Interviewer: An aspartate sits on a loop at the binding site of our target, the sulfur relay protein TusB/DsrH from Providencia, and the binder facing it is a nanobody.

The target sequence is: MLYTIATSPFKCDFPAILRLITNNDAVLLMQDGVVAAIAHSKYLAELQNSGAQIYALDVDINARGLQKKISDNVSIITYQGFVTLTEAHKQHFAL

The starting nanobody is: EVQLVESGGGVVQPGGSLRLSCAASGFTLSDYILYWYRQAAGIERELIARIYRSGDTFYVDSVKGRFTISRDNSENTMYLQMNSLRAEDTGLYYCAAEPRRASGVGDDEYWGQGTLVTVSS

How do they meet?

Designer: That aspartate is D72, numbering each chain sequentially rather than by an antibody scheme. It forms a salt bridge with binder R100 in CDR3, a loop that also pairs its backbone with the target strand at I76. CDR2 lies against target Q48 to A52 and N73. Every structure and outcome here is computed, not measured in an assay. Each step mutates the parent, the best binder so far.

Interviewer: Is the Y52->F/R53->F variant a poorer binder than the parent?

Designer: Yes, it is predicted to be far poorer. In the parent's CDR2, Y52 rests against target Q48 and N73, and R53 against D72. The variant loses a hydroxyl and a positive charge beside these polar residues, but has no reliable pose to show which matters.

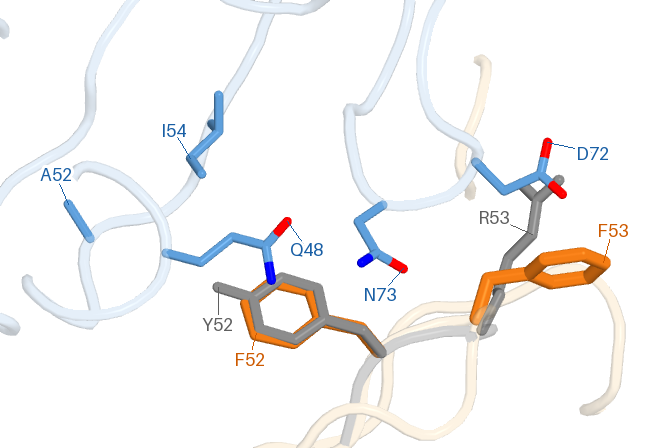
Y52->F/R53->F near target Q48, D72 and N73, with old side chains gray, new ones orange and target residues blue. Only one of the repeated predictions is pictured each time, with dashes for its possible hydrogen bonds; the text follows the consensus of the predictions, so the two can differ.

Interviewer: After Y52->F/F58->L, does the binder attach better?

Designer: No, it is predicted to attach far less well. Binder F58, also in CDR2, covers target N23 and N49 to G51. Leucine may cover them poorly, but the pose is uncertain, and binder Y52 again loses its hydroxyl.

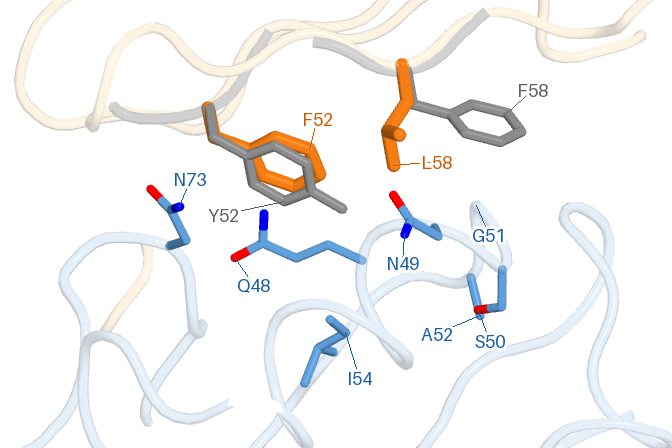
Y52->F/F58->L laid onto the parent's pose, near target Q48 to A52 and N73.

Interviewer: With Y52->H/F58->Q, should we expect improvement?

Designer: No, expect a large decline. Two broad rings lying against target Q48 to G51 give way to smaller, more polar side chains. Lost packing is a plausible cause, though the variant cannot be placed with confidence.

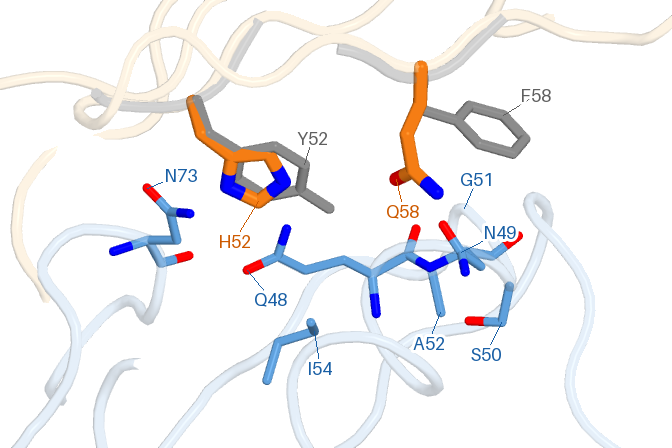
Y52->H/F58->Q laid onto the parent's pose, near target Q48 to A52 and N73.

Interviewer: Does R53->K/G104->L improve affinity?

Designer: No, predicted affinity is steady, so the parent stays. Binder K53 keeps a positive charge against target D72. In CDR3, L104 leans on target Q80, while its neighbours gain a backbone hydrogen bond to G81 and packing against I77 and T84, without evident benefit.

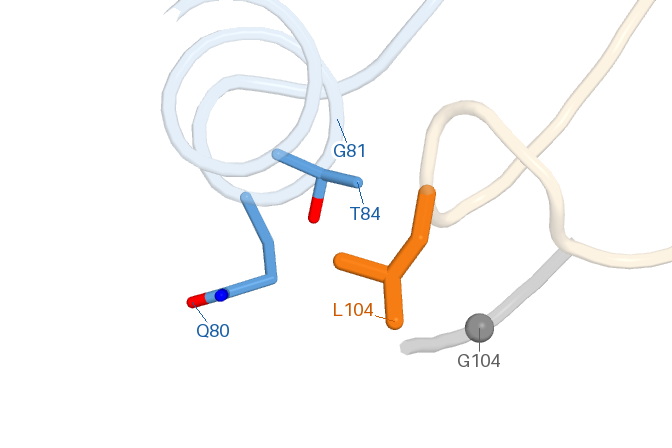
G104->L near target Q80, G81 and T84, with the parent laid onto the new pose.

Interviewer: Does I33->V/R53->T strengthen or weaken the complex?

Designer: Neither, in the prediction. Binder position 33, in CDR1, only grazes the target either way. T53 retreats from target D72, and CDR2 loses contacts with Q48 and a hydrogen bond to N73, which suggests some slack there.

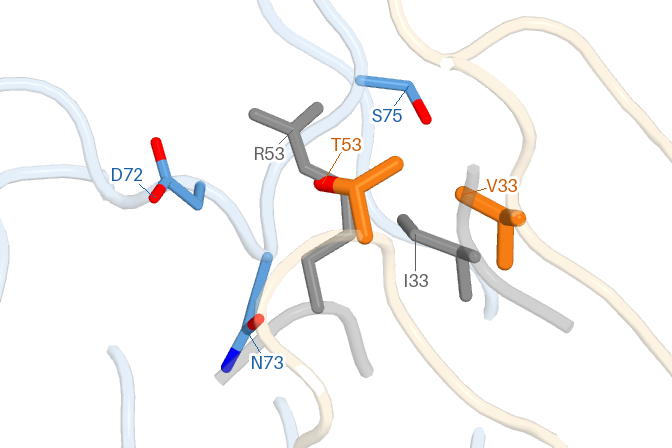
I33->V/R53->T beside target D72, N73 and S75.

Interviewer: Is the F58->Y/R101->Y variant a poorer binder than the parent?

Designer: No, it is predicted to be better, and becomes the parent. Binder Y58 keeps the ring's packing and adds a hydrogen bond to target N23. In CDR3, Y101 settles against target I76, which arginine only brushed, and the loop's backbone gains hydrogen bonds to target T78 and T84. Either mutation could be responsible.

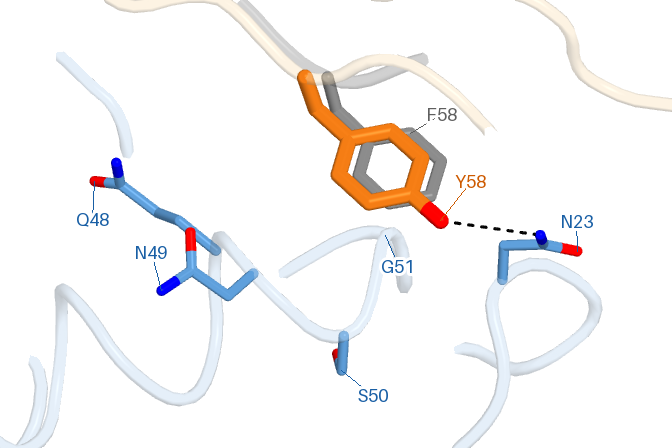
F58->Y beside target N23 and Q48 to G51.

Interviewer: After I33->W/Y58->F, does the binder attach better?

Designer: No, modelled attachment is far weaker. Binder F58 gives up the hydrogen bond to target N23. W33 spreads over target D72 to S75, where isoleucine lay against N73, and binder S54 loses its backbone bond to N73. The missing hydroxyl, crowding by tryptophan, or both may be the cause.

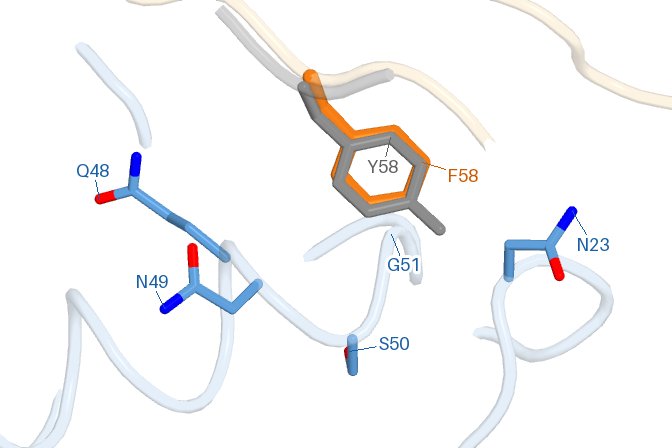
Y58->F beside target N23 and Q48 to G51.

Interviewer: If we introduce A102->Y/S103->E, should the binder improve?

Designer: No, expect no meaningful change. In CDR3, Y102 keeps alanine's backbone bonds to target I76 and T78 and its contact with I77, and also reaches G81. Binder E103 loses serine's backbone bond to target T78, so a gain and a loss may cancel.

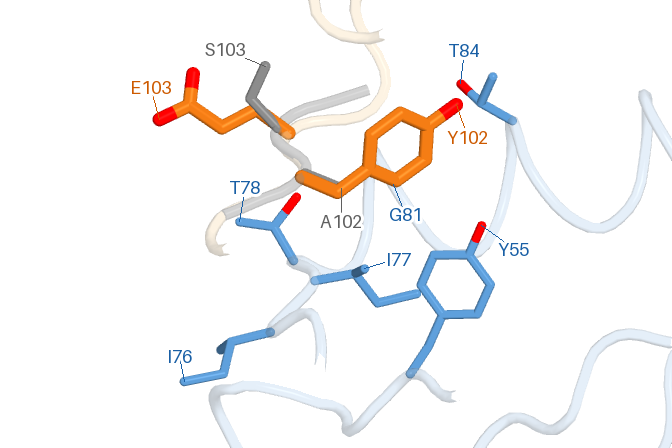
A102->Y/S103->E near target I76, I77, T78 and G81.

Interviewer: Does R53->S/R100->Y improve affinity?

Designer: No, predicted affinity drops sharply. In this parent both arginines form salt bridges with target D72, and R100 also hydrogen-bonds to the backbone of target S71 and V74. No dependable pose emerges, but removing both of the aspartate's charged partners is a likely cause.

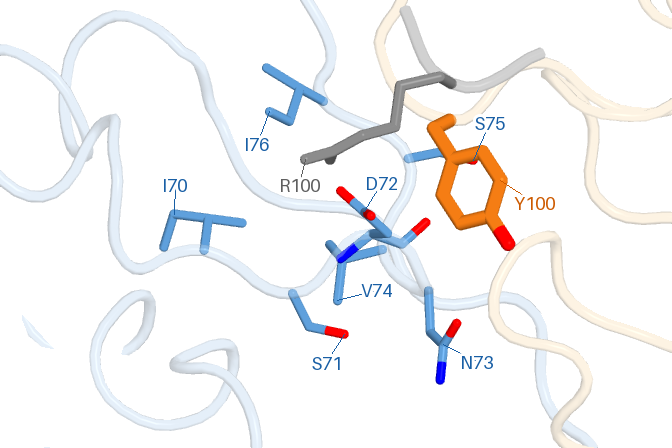
R100->Y laid onto the parent's pose, beside target I70 to I76.

Interviewer: Does R100->L/E109->I strengthen or weaken the complex?

Designer: It weakens the modelled complex. Binder L100 still touches target D72 and pairs with the I76 backbone, but cannot supply arginine's salt bridge or side-chain hydrogen bonds. Some CDR2 contacts also go. Binder E109, in CDR3, hardly reached target Q53, so position 100 is the likelier cause.

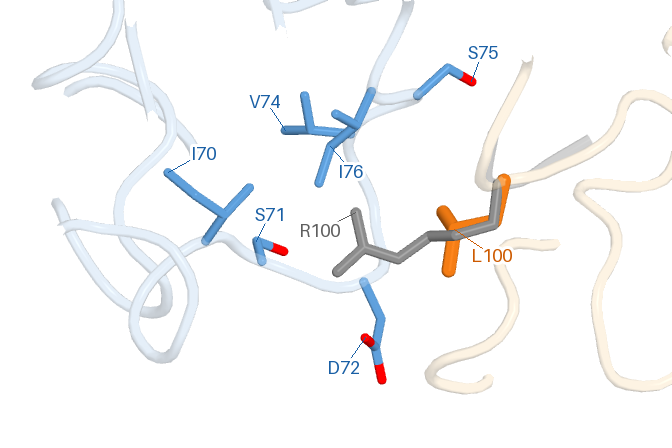
R100->L beside target S71, D72, V74 and I76.

Interviewer: Is the Y58->T/E109->L variant a poorer binder than the parent?

Designer: Yes, it is predicted to be poorer. Threonine seems too short to replace the ring, losing the bond to target N23 and the packing across N49 to G51. Other contacts shift, including the loss of binder R53's salt bridge, while binder position 109 stays peripheral.

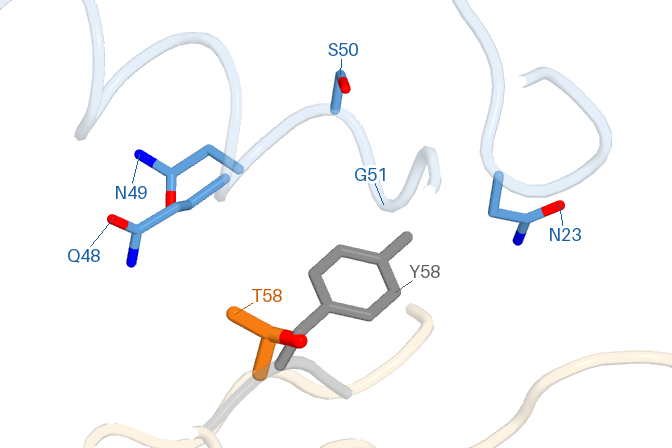
Y58->T beside target N23 and Q48 to G51.

Interviewer: After T28->A/A102->L, does the binder attach better?

Designer: Yes, it is predicted to attach better, and both mutations carry forward. Binder L102 keeps the backbone pairing and extends its packing from target I77 to Y55 and S75, although some hydrogen bonds elsewhere in CDR3 go. Position 28, in CDR1, makes no lasting contact, so leucine's hydrophobic reach is the likelier explanation.

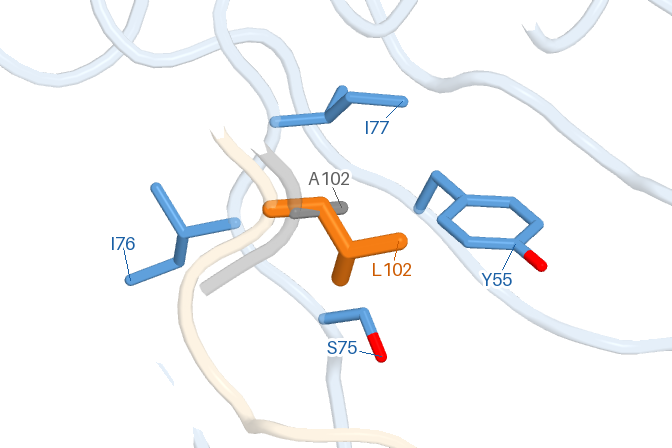
A102->L beside target Y55, S75, I76 and I77.

Interviewer: With E98->W/L102->V, should we expect improvement?

Designer: No, expect about the same. In CDR3, W98 keeps a hydrogen bond to target Y55 and trades the one to S75 for packing against Q53. Binder V102 lets go of target S75 but still meets Y55 and I77. Hydrogen bonds gained elsewhere may compensate.

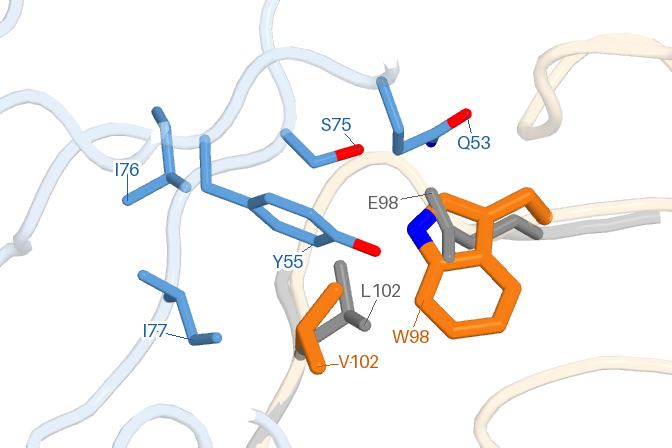
E98->W/L102->V near target Q53, Y55, S75 and I77.

Interviewer: Does R50->W/R100->I improve affinity?

Designer: No, computed affinity falls steeply. Binder R50, in CDR2, hydrogen-bonds to the backbone of target G51 and A52. Binder R100 does the same at target I70 and S71, besides bridging to D72. Hydrophobic replacements probably cannot sustain that network, though there is no trustworthy pose to inspect.

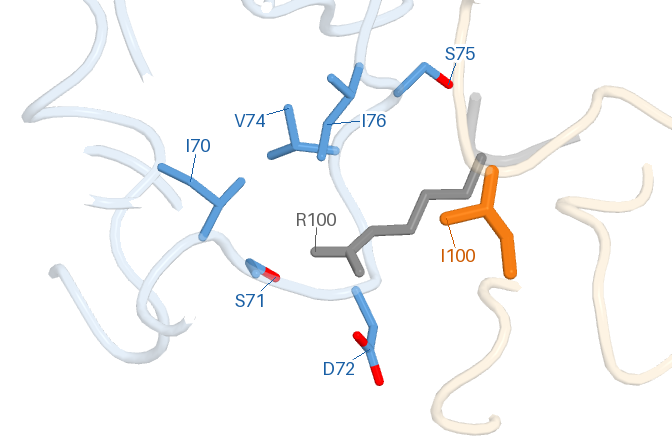
R100->I laid onto the parent's pose, beside target I70, S71, D72 and I76.

Interviewer: Does D31->R/S103->E strengthen or weaken the complex?

Designer: It strengthens the predicted complex, and the variant becomes the parent. Binder position 103 switches its backbone bond from target T78 to G81, and binder V105 gains contacts with target Y55 and T84, while binder R53 loses its salt bridge. R31, in CDR1, makes no stable contact, nor did the aspartate. The cause is unclear, since E103 and the G81 bond each appeared earlier without a gain.

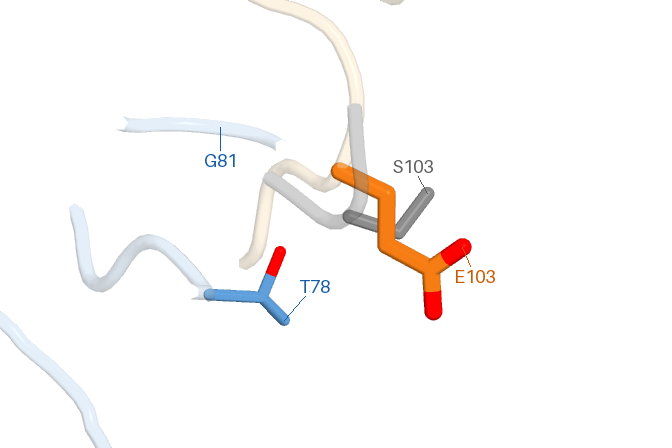
S103->E beside target T78 and G81.

Interviewer: Is the Y58->F/L102->Y variant a poorer binder than the parent?

Designer: Yes, far poorer by prediction. Binder F58 again loses the hydrogen bond to target N23. Y102 adds packing against target Y55 and S75, but binder E103 loses its bond to G81, and V105 its packing on Y55 and T84. Tyrosine at 102 was tolerated in an earlier parent, so the missing hydroxyl at 58 is suspect, perhaps compounded by a disturbed CDR3.

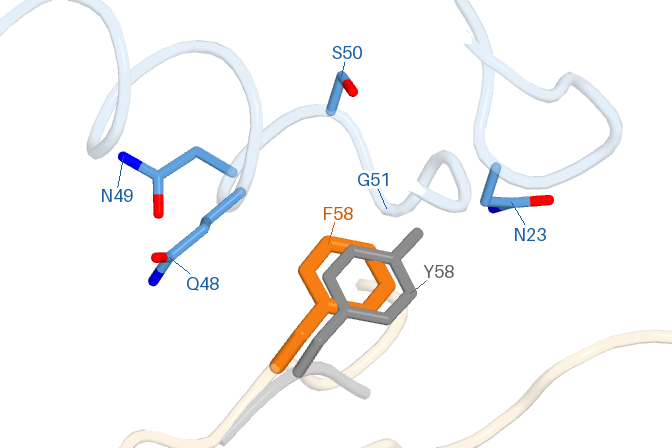
Y58->F near target N23, N49, S50 and G51.

Interviewer: After S54->H/L102->W, does the binder attach better?

Designer: No, it is expected to attach far less well. Binder S54, in CDR2, holds target N73 through both backbone and side chain, whereas histidine turns to D72, and CDR2 loses its contacts with Q48. Binder W102 reaches target Y55 as binder V105 leaves it. Either larger side chain may displace its neighbours.

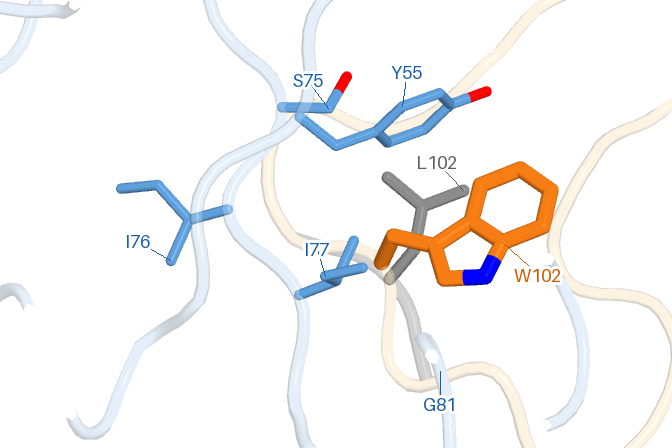
L102->W beside target Y55, I76, I77 and G81.

Interviewer: Which design comes out best?

Designer: The one carrying T28->A/D31->R/F58->Y/R101->Y/A102->L/S103->E. It is predicted to bind far better than the start, with a confidently modelled interface.

Its sequence is: EVQLVESGGGVVQPGGSLRLSCAASGFALSRYILYWYRQAAGIERELIARIYRSGDTYYVDSVKGRFTISRDNSENTMYLQMNSLRAEDTGLYYCAAEPRYLEGVGDDEYWGQGTLVTVSS

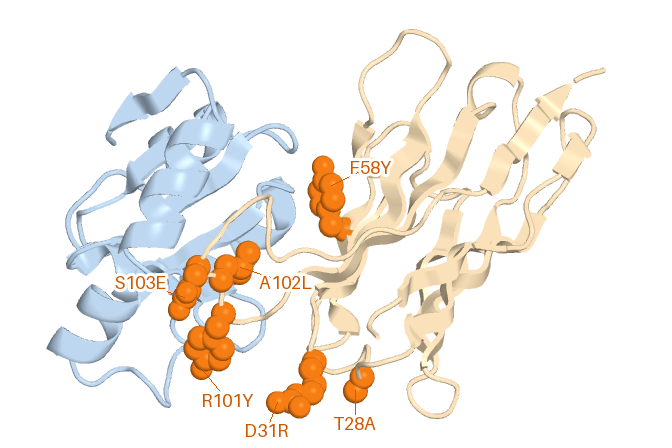
The whole final complex, with the target pale blue, the binder pale orange and side chains that differ from the start as orange spheres.

Interviewer: What does this target want from a binder?

Designer: The predictions favor arginine at binder position 100, to meet target D72 and the nearby backbone, and tyrosine at 58, to cover target N49 to G51 and bond to N23. They favor a CDR3 backbone paired with target I76 and T78, with Y101 against I76 and a medium-sized hydrophobic residue at 102, leucine or perhaps valine, against I77. Binder E103 and V105 extend that contact to the target helix at G81 and T84. In CDR2, they favor keeping R50, Y52 and S54, while binder positions 53 and 98 look more forgiving.

They disfavor uncharged replacements at binder position 100, losing the ring or hydroxyl at 58, and possibly added bulk at 33 or 54 or tryptophan at 102. Because the mutations come in pairs, each preference at a single position remains an inference.